# Fitting a minibinder to an endolysin

The starting design is a 74-residue minibinder that lays three helices and a long opening loop against an endolysin, an enzyme that breaks down bacterial cell walls.

Target: MNNLKPGSAFHKLCEESEGNYLTAYPDPASPLGKALRRANIRVTGYTSLPGWQKLSGAPWTIGIGHTGSVDGKPVAPGMTITKEKSYALLDQDAATAARAVNKSVVVPLNQNQFDALVDFTFNLGVGNFQSSTLLKKLNARDYRGAAEEFLRWNRAGGEVLPGLTKRRKAERSLFLS

Starting design: MDRQIASLLRQPDEPPPKTSEEFKELFKRAYQRLRKKWEAGGGDAGLTEREQQAFRLMRMLLRQREPEFLEAFD

Here is the predicted structure of the unmutated complex.
């Protein structure tokens, strides 16, 4: 059992993969998001769309994919945060993934390995991590074999997604560094 | 991997998707169901933990550099 906390390499992985937006923006798949795409307006420019208040933008998002409360207030149009606050929110959002990695991995981890596994688990879910061949190989002290398993988690709907491949490669690179 | 993502999105009695087009349709339906449930229930509190994870994963996929799933909502 490990007892590590997510570090700056985890923050960098998530930020590079998901973006980091310090002002709240509407969900791209919401009615407001659809109207913005039709008008060729970036989601961050939503106030430029006439009547935008009449369309749902929920869930409103800030930081690195954060939709929960910020200091007790729901994410809403006009909300801003600092970069430091964005990373703090990410640590909160990833806390369950971090606990699962600490509990499930019964062999030693360095910080880079831990951060890579937290990103993997945060992105793909605790259930996927806990049932993975990656975890089985890692707990058998097959660190190199585990590293290769990251690359297999790059599909949705039967198709390889380049964004997932890029993220898995970054996780593997960090794990091996 | 796509079977495990599909497992997160399916209702218990739903057949697994067999094609990428069936998966995109499953994704759209699941996303809209969860978004409505999220709104009606006051945010994450309106969702089970499994639903919260599925919804987070789907939002992450829509934000990927290549938002192929976003086209399903157009």

Helix 1 reaches target Asp27, Pro59 and Ala156, helix 2 meets target Glu18, Thr67 and Asn123, and helix 3 rests on target Pro28 and Ala29. Residues belong to the binder unless marked as the target's.

All structures and outcomes here are computed from models of the interface, not measured. Each mutant is built on and compared with the current lead, initially the starting design.

## Serine in place of Thr19

Loop residue Thr19 has no lasting contact with the target. Does removing its methyl group matter?

Predicted affinity is essentially unchanged, and threonine stays. Serine only grazes target Gly157, so there seems little to gain or lose.

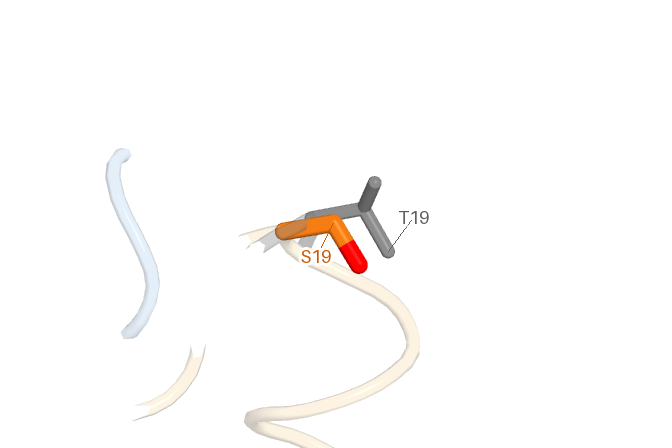
Serine in place of Thr19, with the old side chain gray and the new one orange; target residues, blue in close-ups, are too distant to appear. Each close-up shows one of several predicted models, with close polar atoms joined by dashes; some don't hold up in repeat predictions, and the text doesn't count them.

## Leucine in place of Phe23, histidine in place of Tyr31

In helix 1, Phe23 lies against target Ala156 and Gly157, while Tyr31 hydrogen-bonds to target Asp27 and touches target Ala29. How do smaller side chains fare?

The mutant is predicted to bind about as well and is not kept. Leucine preserves phenylalanine's contacts, whereas histidine scarcely reaches tyrosine's partners, suggesting that the hydrogen bond is dispensable here.

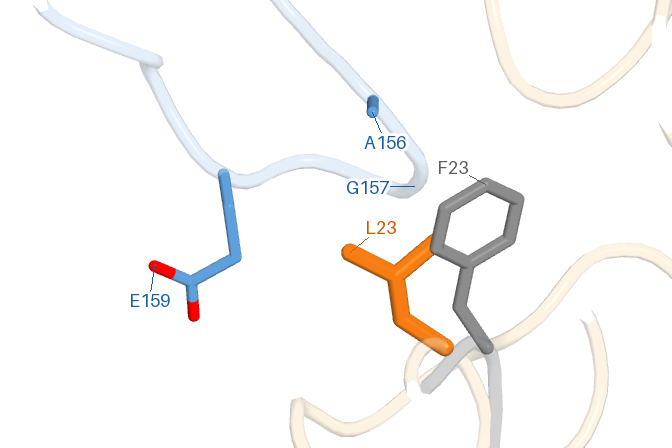
Leucine in place of Phe23, beside target Ala156, Gly157 and Glu159.

## Lysine in place of Leu61

Leu61, in helix 2, rests against target Leu164. What does a positive charge do here?

Predicted affinity decreases, so leucine stays. Lysine merely brushes target Leu161, and Asp2 loses its hydrogen bond to target Gly158. These nonpolar target leucines probably offer a charged group little in return for shedding water.

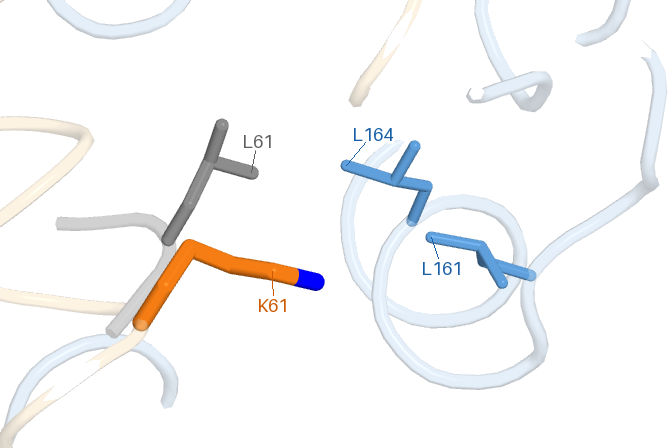
Lysine in place of Leu61, with target Leu161 and Leu164.

## Phenylalanine in place of Gln4, arginine in place of Phe55

Gln4 in the opening loop touches target Trp153, and Phe55 in helix 2 touches target Pro59. What follows when one site gains a ring and the other loses one?

By the model, binding is about equally likely, and neither substitution is kept. Phe4 contacts target Leu124 and Trp153, while Arg55 trades the proline contact for a hydrogen bond to target Thr67. Gains and losses may cancel.

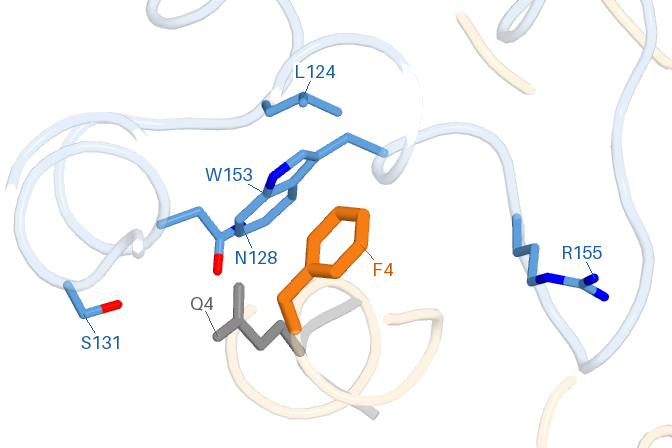
Phenylalanine in place of Gln4, near target Leu124, Trp153 and Arg155.

## Glycine in place of Arg65, alanine in place of Asp74

Loop residue Arg65 has no steady target partner. The terminal Asp74 forms a salt bridge with target Arg37 and, through its backbone, a hydrogen bond to target Lys34. What does removing both side-chain charges do?

Predicted affinity holds level, and the current lead stands. Glycine makes no lasting contact, and alanine only skims target Lys34. A salt bridge at a mobile chain end may be worth little.

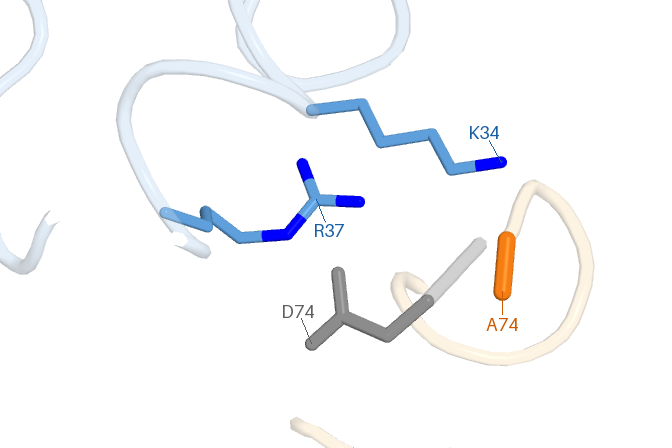
Alanine in place of Asp74, with target Lys34 and Arg37.

## Glutamate in place of Asp2, glycine in place of Glu68

Asp2 lies along target Ala156, Gly157 and Gly158, hydrogen-bonding to the last one's backbone. Glu68, in another loop, sits near the similarly charged target Glu159. How does the complex respond?

This mutant is predicted to bind better and becomes the current lead. Neither new residue holds a target contact, but Lys24 gains a salt bridge with target Glu159, and Arg35 and Glu66 hydrogen-bond to the target backbone at Ala29 and Gly163, respectively. Relief of charge repulsion is a plausible reason, though neither substitution is tested alone.

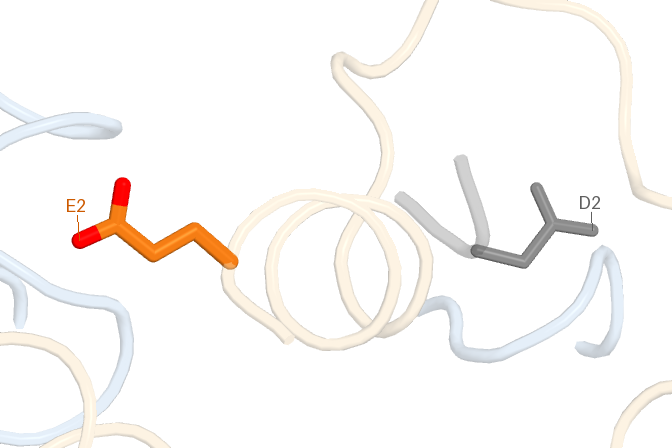
Glutamate in place of Asp2, with the old binder laid onto the new pose and no target residue near enough to draw.

## Glutamine in place of Met60

Met60, in helix 2, leans on target Glu18. How does a polar side chain of similar length compare?

Predicted affinity increases, and glutamine is carried forward. It hydrogen-bonds to target Asn123 and Arg167, although Arg63 loses its salt bridge with target Glu18. An amide, which both donates and accepts hydrogen bonds, probably suits this polar site better than methionine does.

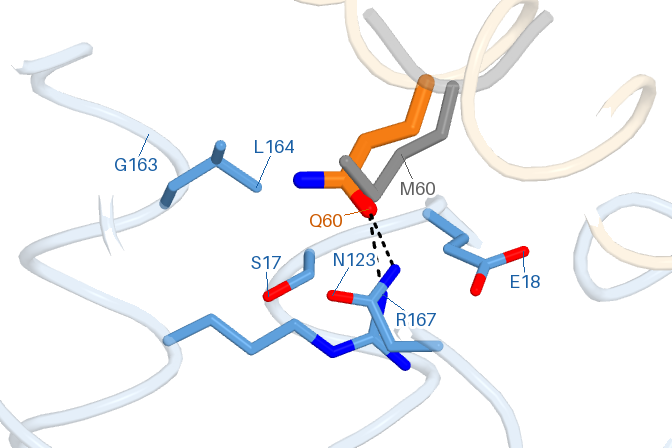
Glutamine in place of Met60, among target Glu18, Asn123 and Arg167.

## Asparagine in place of Pro12, aspartate in place of Gln64

Pro12 touches target Arg152 and Trp153, and Gln64 hydrogen-bonds to the backbone of target Ser17. What comes of changing these loop residues?

The complex is predicted to be about as stable, and the mutant is set aside. Asparagine loses contact, and aspartate only grazes the target. New packing elsewhere, including Ile5 against target Leu124, may compensate.

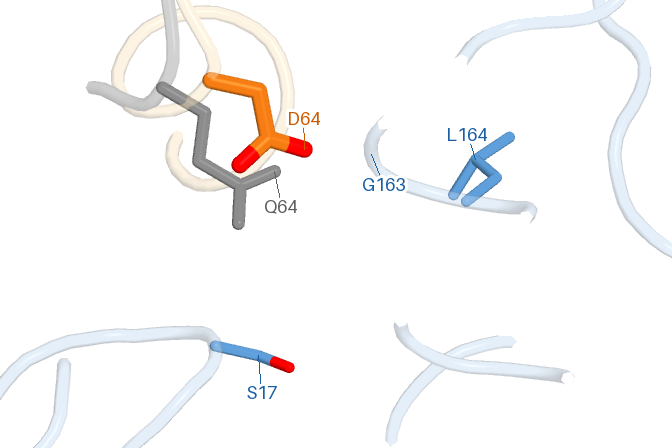
Aspartate in place of Gln64, near target Ser17, Gly163 and Leu164.

## Arginine in place of Lys24, tyrosine in place of Leu70

Lys24 in helix 1 pairs with target Glu159, while Leu70 in helix 3 nestles against target Pro28, Ala29 and Arg37. What do larger side chains bring?

The mutant is less likely to bind, by the model, and is dropped. Arginine keeps the salt bridge. Tyrosine packs against only target Pro28, with its backbone hydrogen-bonded to target Arg37, and Asp44 loses its hold on target Thr67 and Gly68. The ring may fit poorly, but either substitution could be responsible.

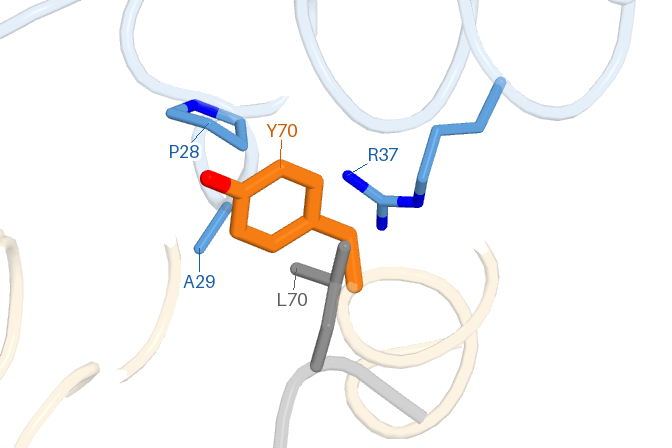
Tyrosine in place of Leu70, beside target Pro28, Ala29 and Arg37.

## Valine in place of Arg35, arginine in place of Glu49

Arg35 in helix 1 rests on target Pro59, and Glu49 in helix 2 hydrogen-bonds to target Thr96. What happens when the first shrinks and the second reverses charge?

Little changes in predicted affinity, so both originals remain. Valine contacts target Ala58, while the new arginine approaches the positive target Arg99. New hydrogen bonds, including one from Arg59 to target Thr67, may offset the repulsion.

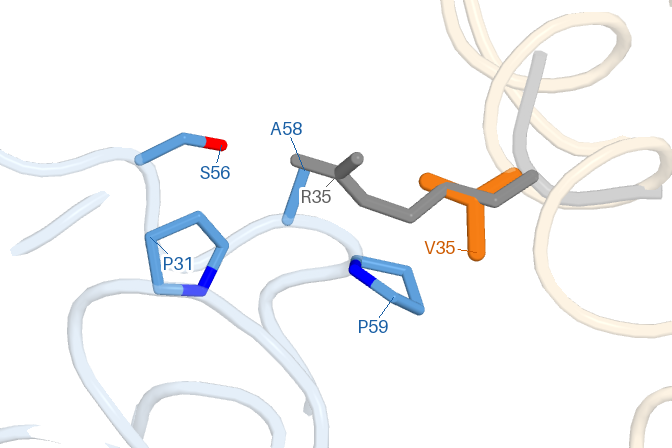
Valine in place of Arg35, near target Ser56, Ala58 and Pro59.

## Tyrosine in place of Trp38

Trp38, in helix 1, lies against target Pro59 and Thr67. Does a smaller ring bearing a hydroxyl make a difference?

The mutant is predicted to bind about equally well and is not adopted. Tyrosine keeps both contacts, adds target Ala58 and hydrogen-bonds to the backbone of target Thr67. Losses elsewhere, including Lys24's salt bridge, may balance this.

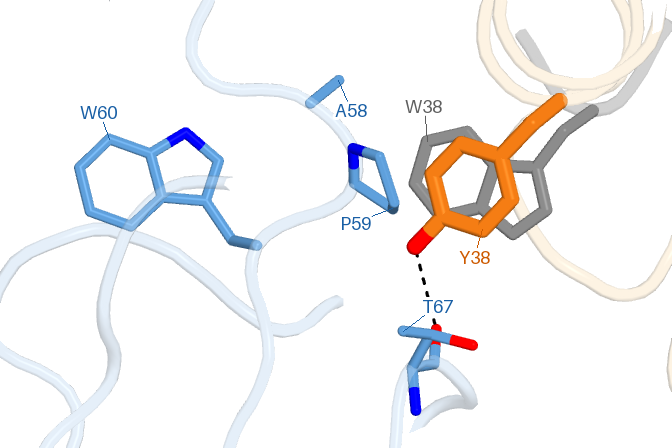
Tyrosine in place of Trp38, with target Ala58, Pro59, Trp60 and Thr67.

## Leucine in place of Pro67

Pro67 sits in the loop before helix 3 without a steady target contact. What does a longer nonpolar side chain do?

Predicted affinity stays about the same, and proline remains. Leucine reaches target Glu159 and Leu161, but Ser20 and Lys24 lose their bonds to the former and Phe69 leaves the latter. One set of contacts appears to replace another.

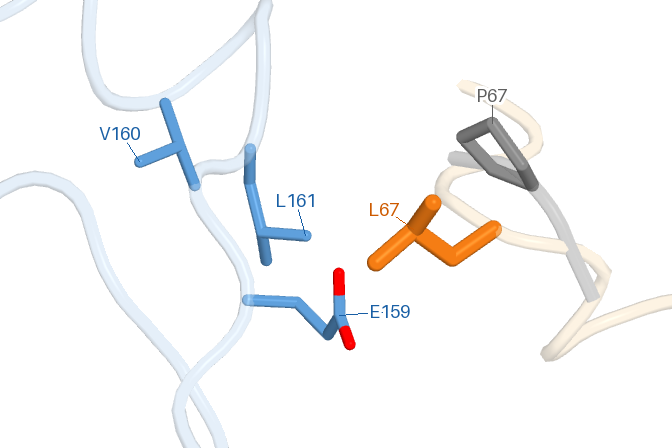
Leucine in place of Pro67, beside target Glu159, Val160 and Leu161.

## Valine in place of Phe23, glutamate in place of Arg63

Phe23 covers target Ala156 and Gly157, and Arg63 in helix 2 now hydrogen-bonds to target Tyr21. How do lost bulk and a reversed charge add up?

Modelled binding is much the same, leaving the current lead in place. Valine retains only target Gly157, while glutamate hydrogen-bonds to target Tyr25 and touches target Pro28. Both positions seem tolerant.

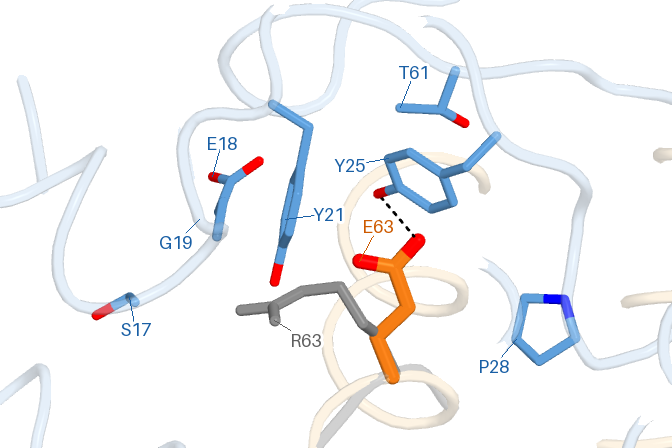
Glutamate in place of Arg63, near target Tyr21, Tyr25 and Pro28.

## Tyrosine in place of Ser20

Ser20, in helix 1, hydrogen-bonds to target Glu159. What is the effect of a much larger residue?

There is no clear change in predicted affinity, and serine stays. The pose shifts, with tyrosine against target Glu159 and Leu161 and its backbone bonded to that of target Gly157. Lost contacts at Lys24 and Asp44 may cancel the gain.

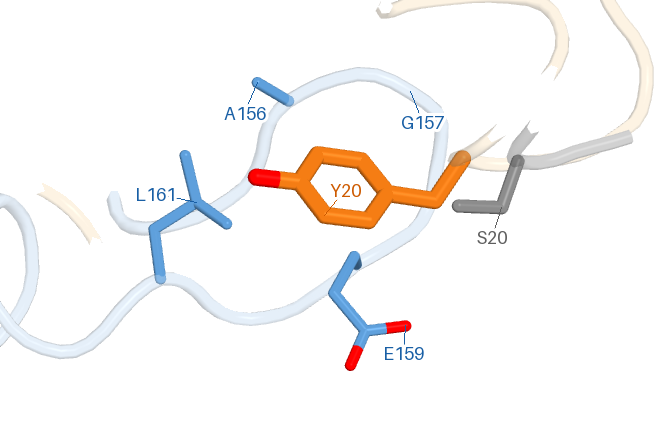
Tyrosine in place of Ser20, with target Gly157, Glu159 and Leu161.

## Serine in place of Gln4, tyrosine in place of Trp38

In the current lead, Gln4 has no steady target partner, and Trp38 still touches target Pro59 and Thr67. How does the tyrosine fare alongside a smaller loop residue?

Together they are predicted to stabilize the complex, and the mutant becomes the current lead. Tyrosine keeps tryptophan's contacts and again bonds to the backbone of target Thr67. Serine only brushes the target, but its neighbors Arg3 and Ile5 settle against target Trp153 and Ala156, respectively. Since tyrosine alone makes no clear difference, serine or the combination seems responsible, perhaps by letting the opening loop sit better.

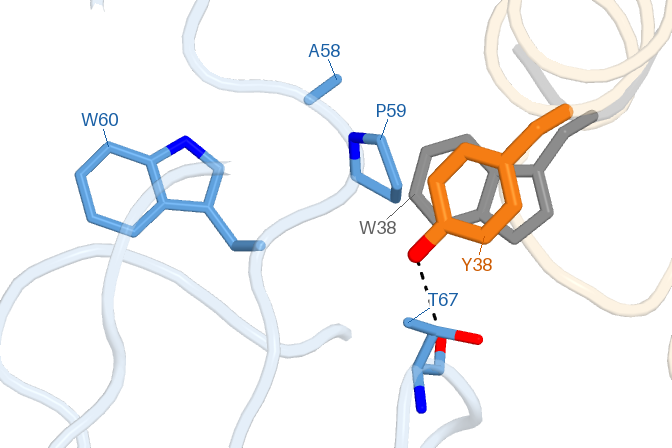
Tyrosine in place of Trp38, among target Ala58, Pro59, Trp60 and Thr67.

## Tyrosine in place of Leu57, lysine in place of Gln60

In helix 2, Leu57 lightly touches target Asn123 and Leu164, while Gln60 hydrogen-bonds to target Asn123 and Arg167. What do a ring and a positive charge do here?

The mutant is predicted to bind worse and is discarded. Tyrosine makes the same faint contacts as leucine. Lysine lies against target Glu18, but loses glutamine's hydrogen bonds and brings its charge near target Arg167. That is the likelier cause, though tyrosine may contribute.

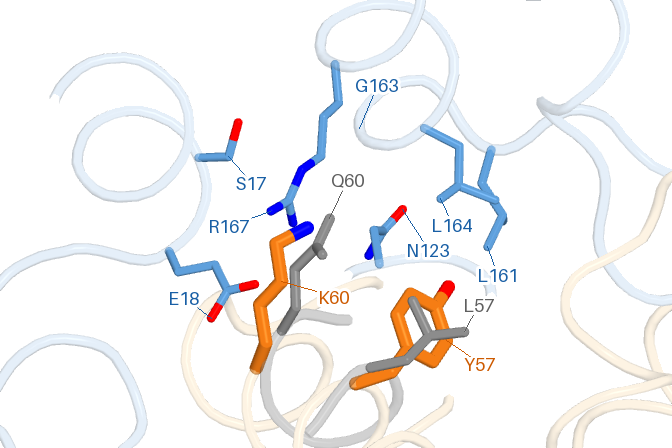
Lysine in place of Gln60 and tyrosine in place of Leu57, near target Glu18, Asn123, Leu164 and Arg167.

## Phenylalanine in place of Leu70, alanine in place of Asp74

Leu70 contacts target Pro28, Ala29 and Arg37, and Asp74 forms a salt bridge with that same arginine. What happens when both change?

Predicted affinity decreases sharply, and neither substitution is kept. Phenylalanine retains target Pro28 and Arg37 but loses target Ala29, and alanine gives up the salt bridge. Ala74 is tolerated in an earlier mutant, whereas both mutants with a ring at position 70 are predicted to bind worse. That points toward the ring, without isolating it.

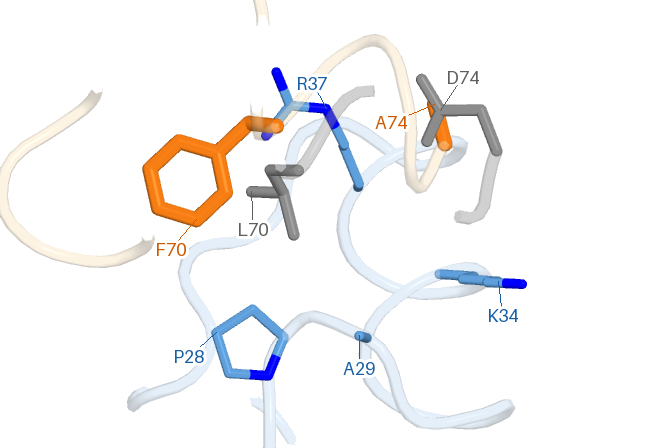
Phenylalanine in place of Leu70 and alanine in place of Asp74, with target Pro28, Ala29, Lys34 and Arg37.

## The final design and what the target favors

The best design carries glutamate in place of Asp2, serine in place of Gln4, tyrosine in place of Trp38, glutamine in place of Met60 and glycine in place of Glu68. It is predicted to bind far better than the starting design, with a confidently modelled interface.

Final design: MERSIASLLRQPDEPPPKTSEEFKELFKRAYQRLRKKYEAGGGDAGLTEREQQAFRLMRQLLRQREPGFLEAFD

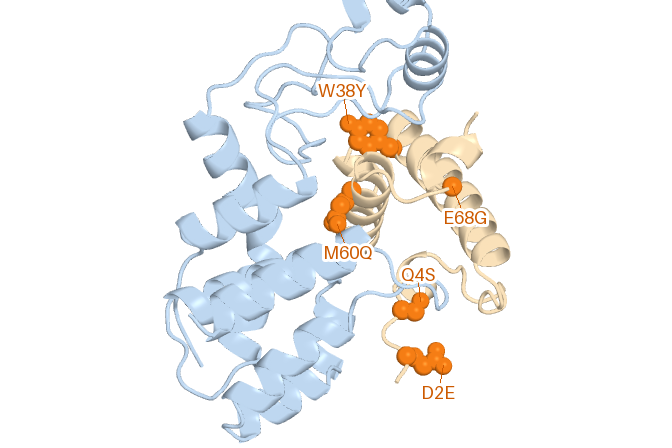
The whole final complex, with the target pale blue, the binder pale orange and side chains that differ from the start as orange spheres.

The predictions favor a polar center on helix 2. Position 60 suits a neutral amide that bonds to target Asn123 and Arg167, the only gain traced to a single substitution. Nearby, Arg56 forms salt bridges with target Glu18 and Asp93, though it is never varied.

Around that center, they favor well-fitted packing: leucine at 61 against target Leu161 and Leu164, leucine at 70 against target Pro28, Ala29 and Arg37, and an aromatic ring at 38 against target Pro59 and Thr67, preferably tyrosine paired with serine at 4. They also favor removing the acid at 68, near target Glu159, at least alongside glutamate at 2.

They disfavor lysine at 61 and, judging from paired substitutions, lysine at 60 and aromatic rings at 70. Extra contacts at 20 or 67 bring no predicted gain, so a new contact is best weighed against those it displaces.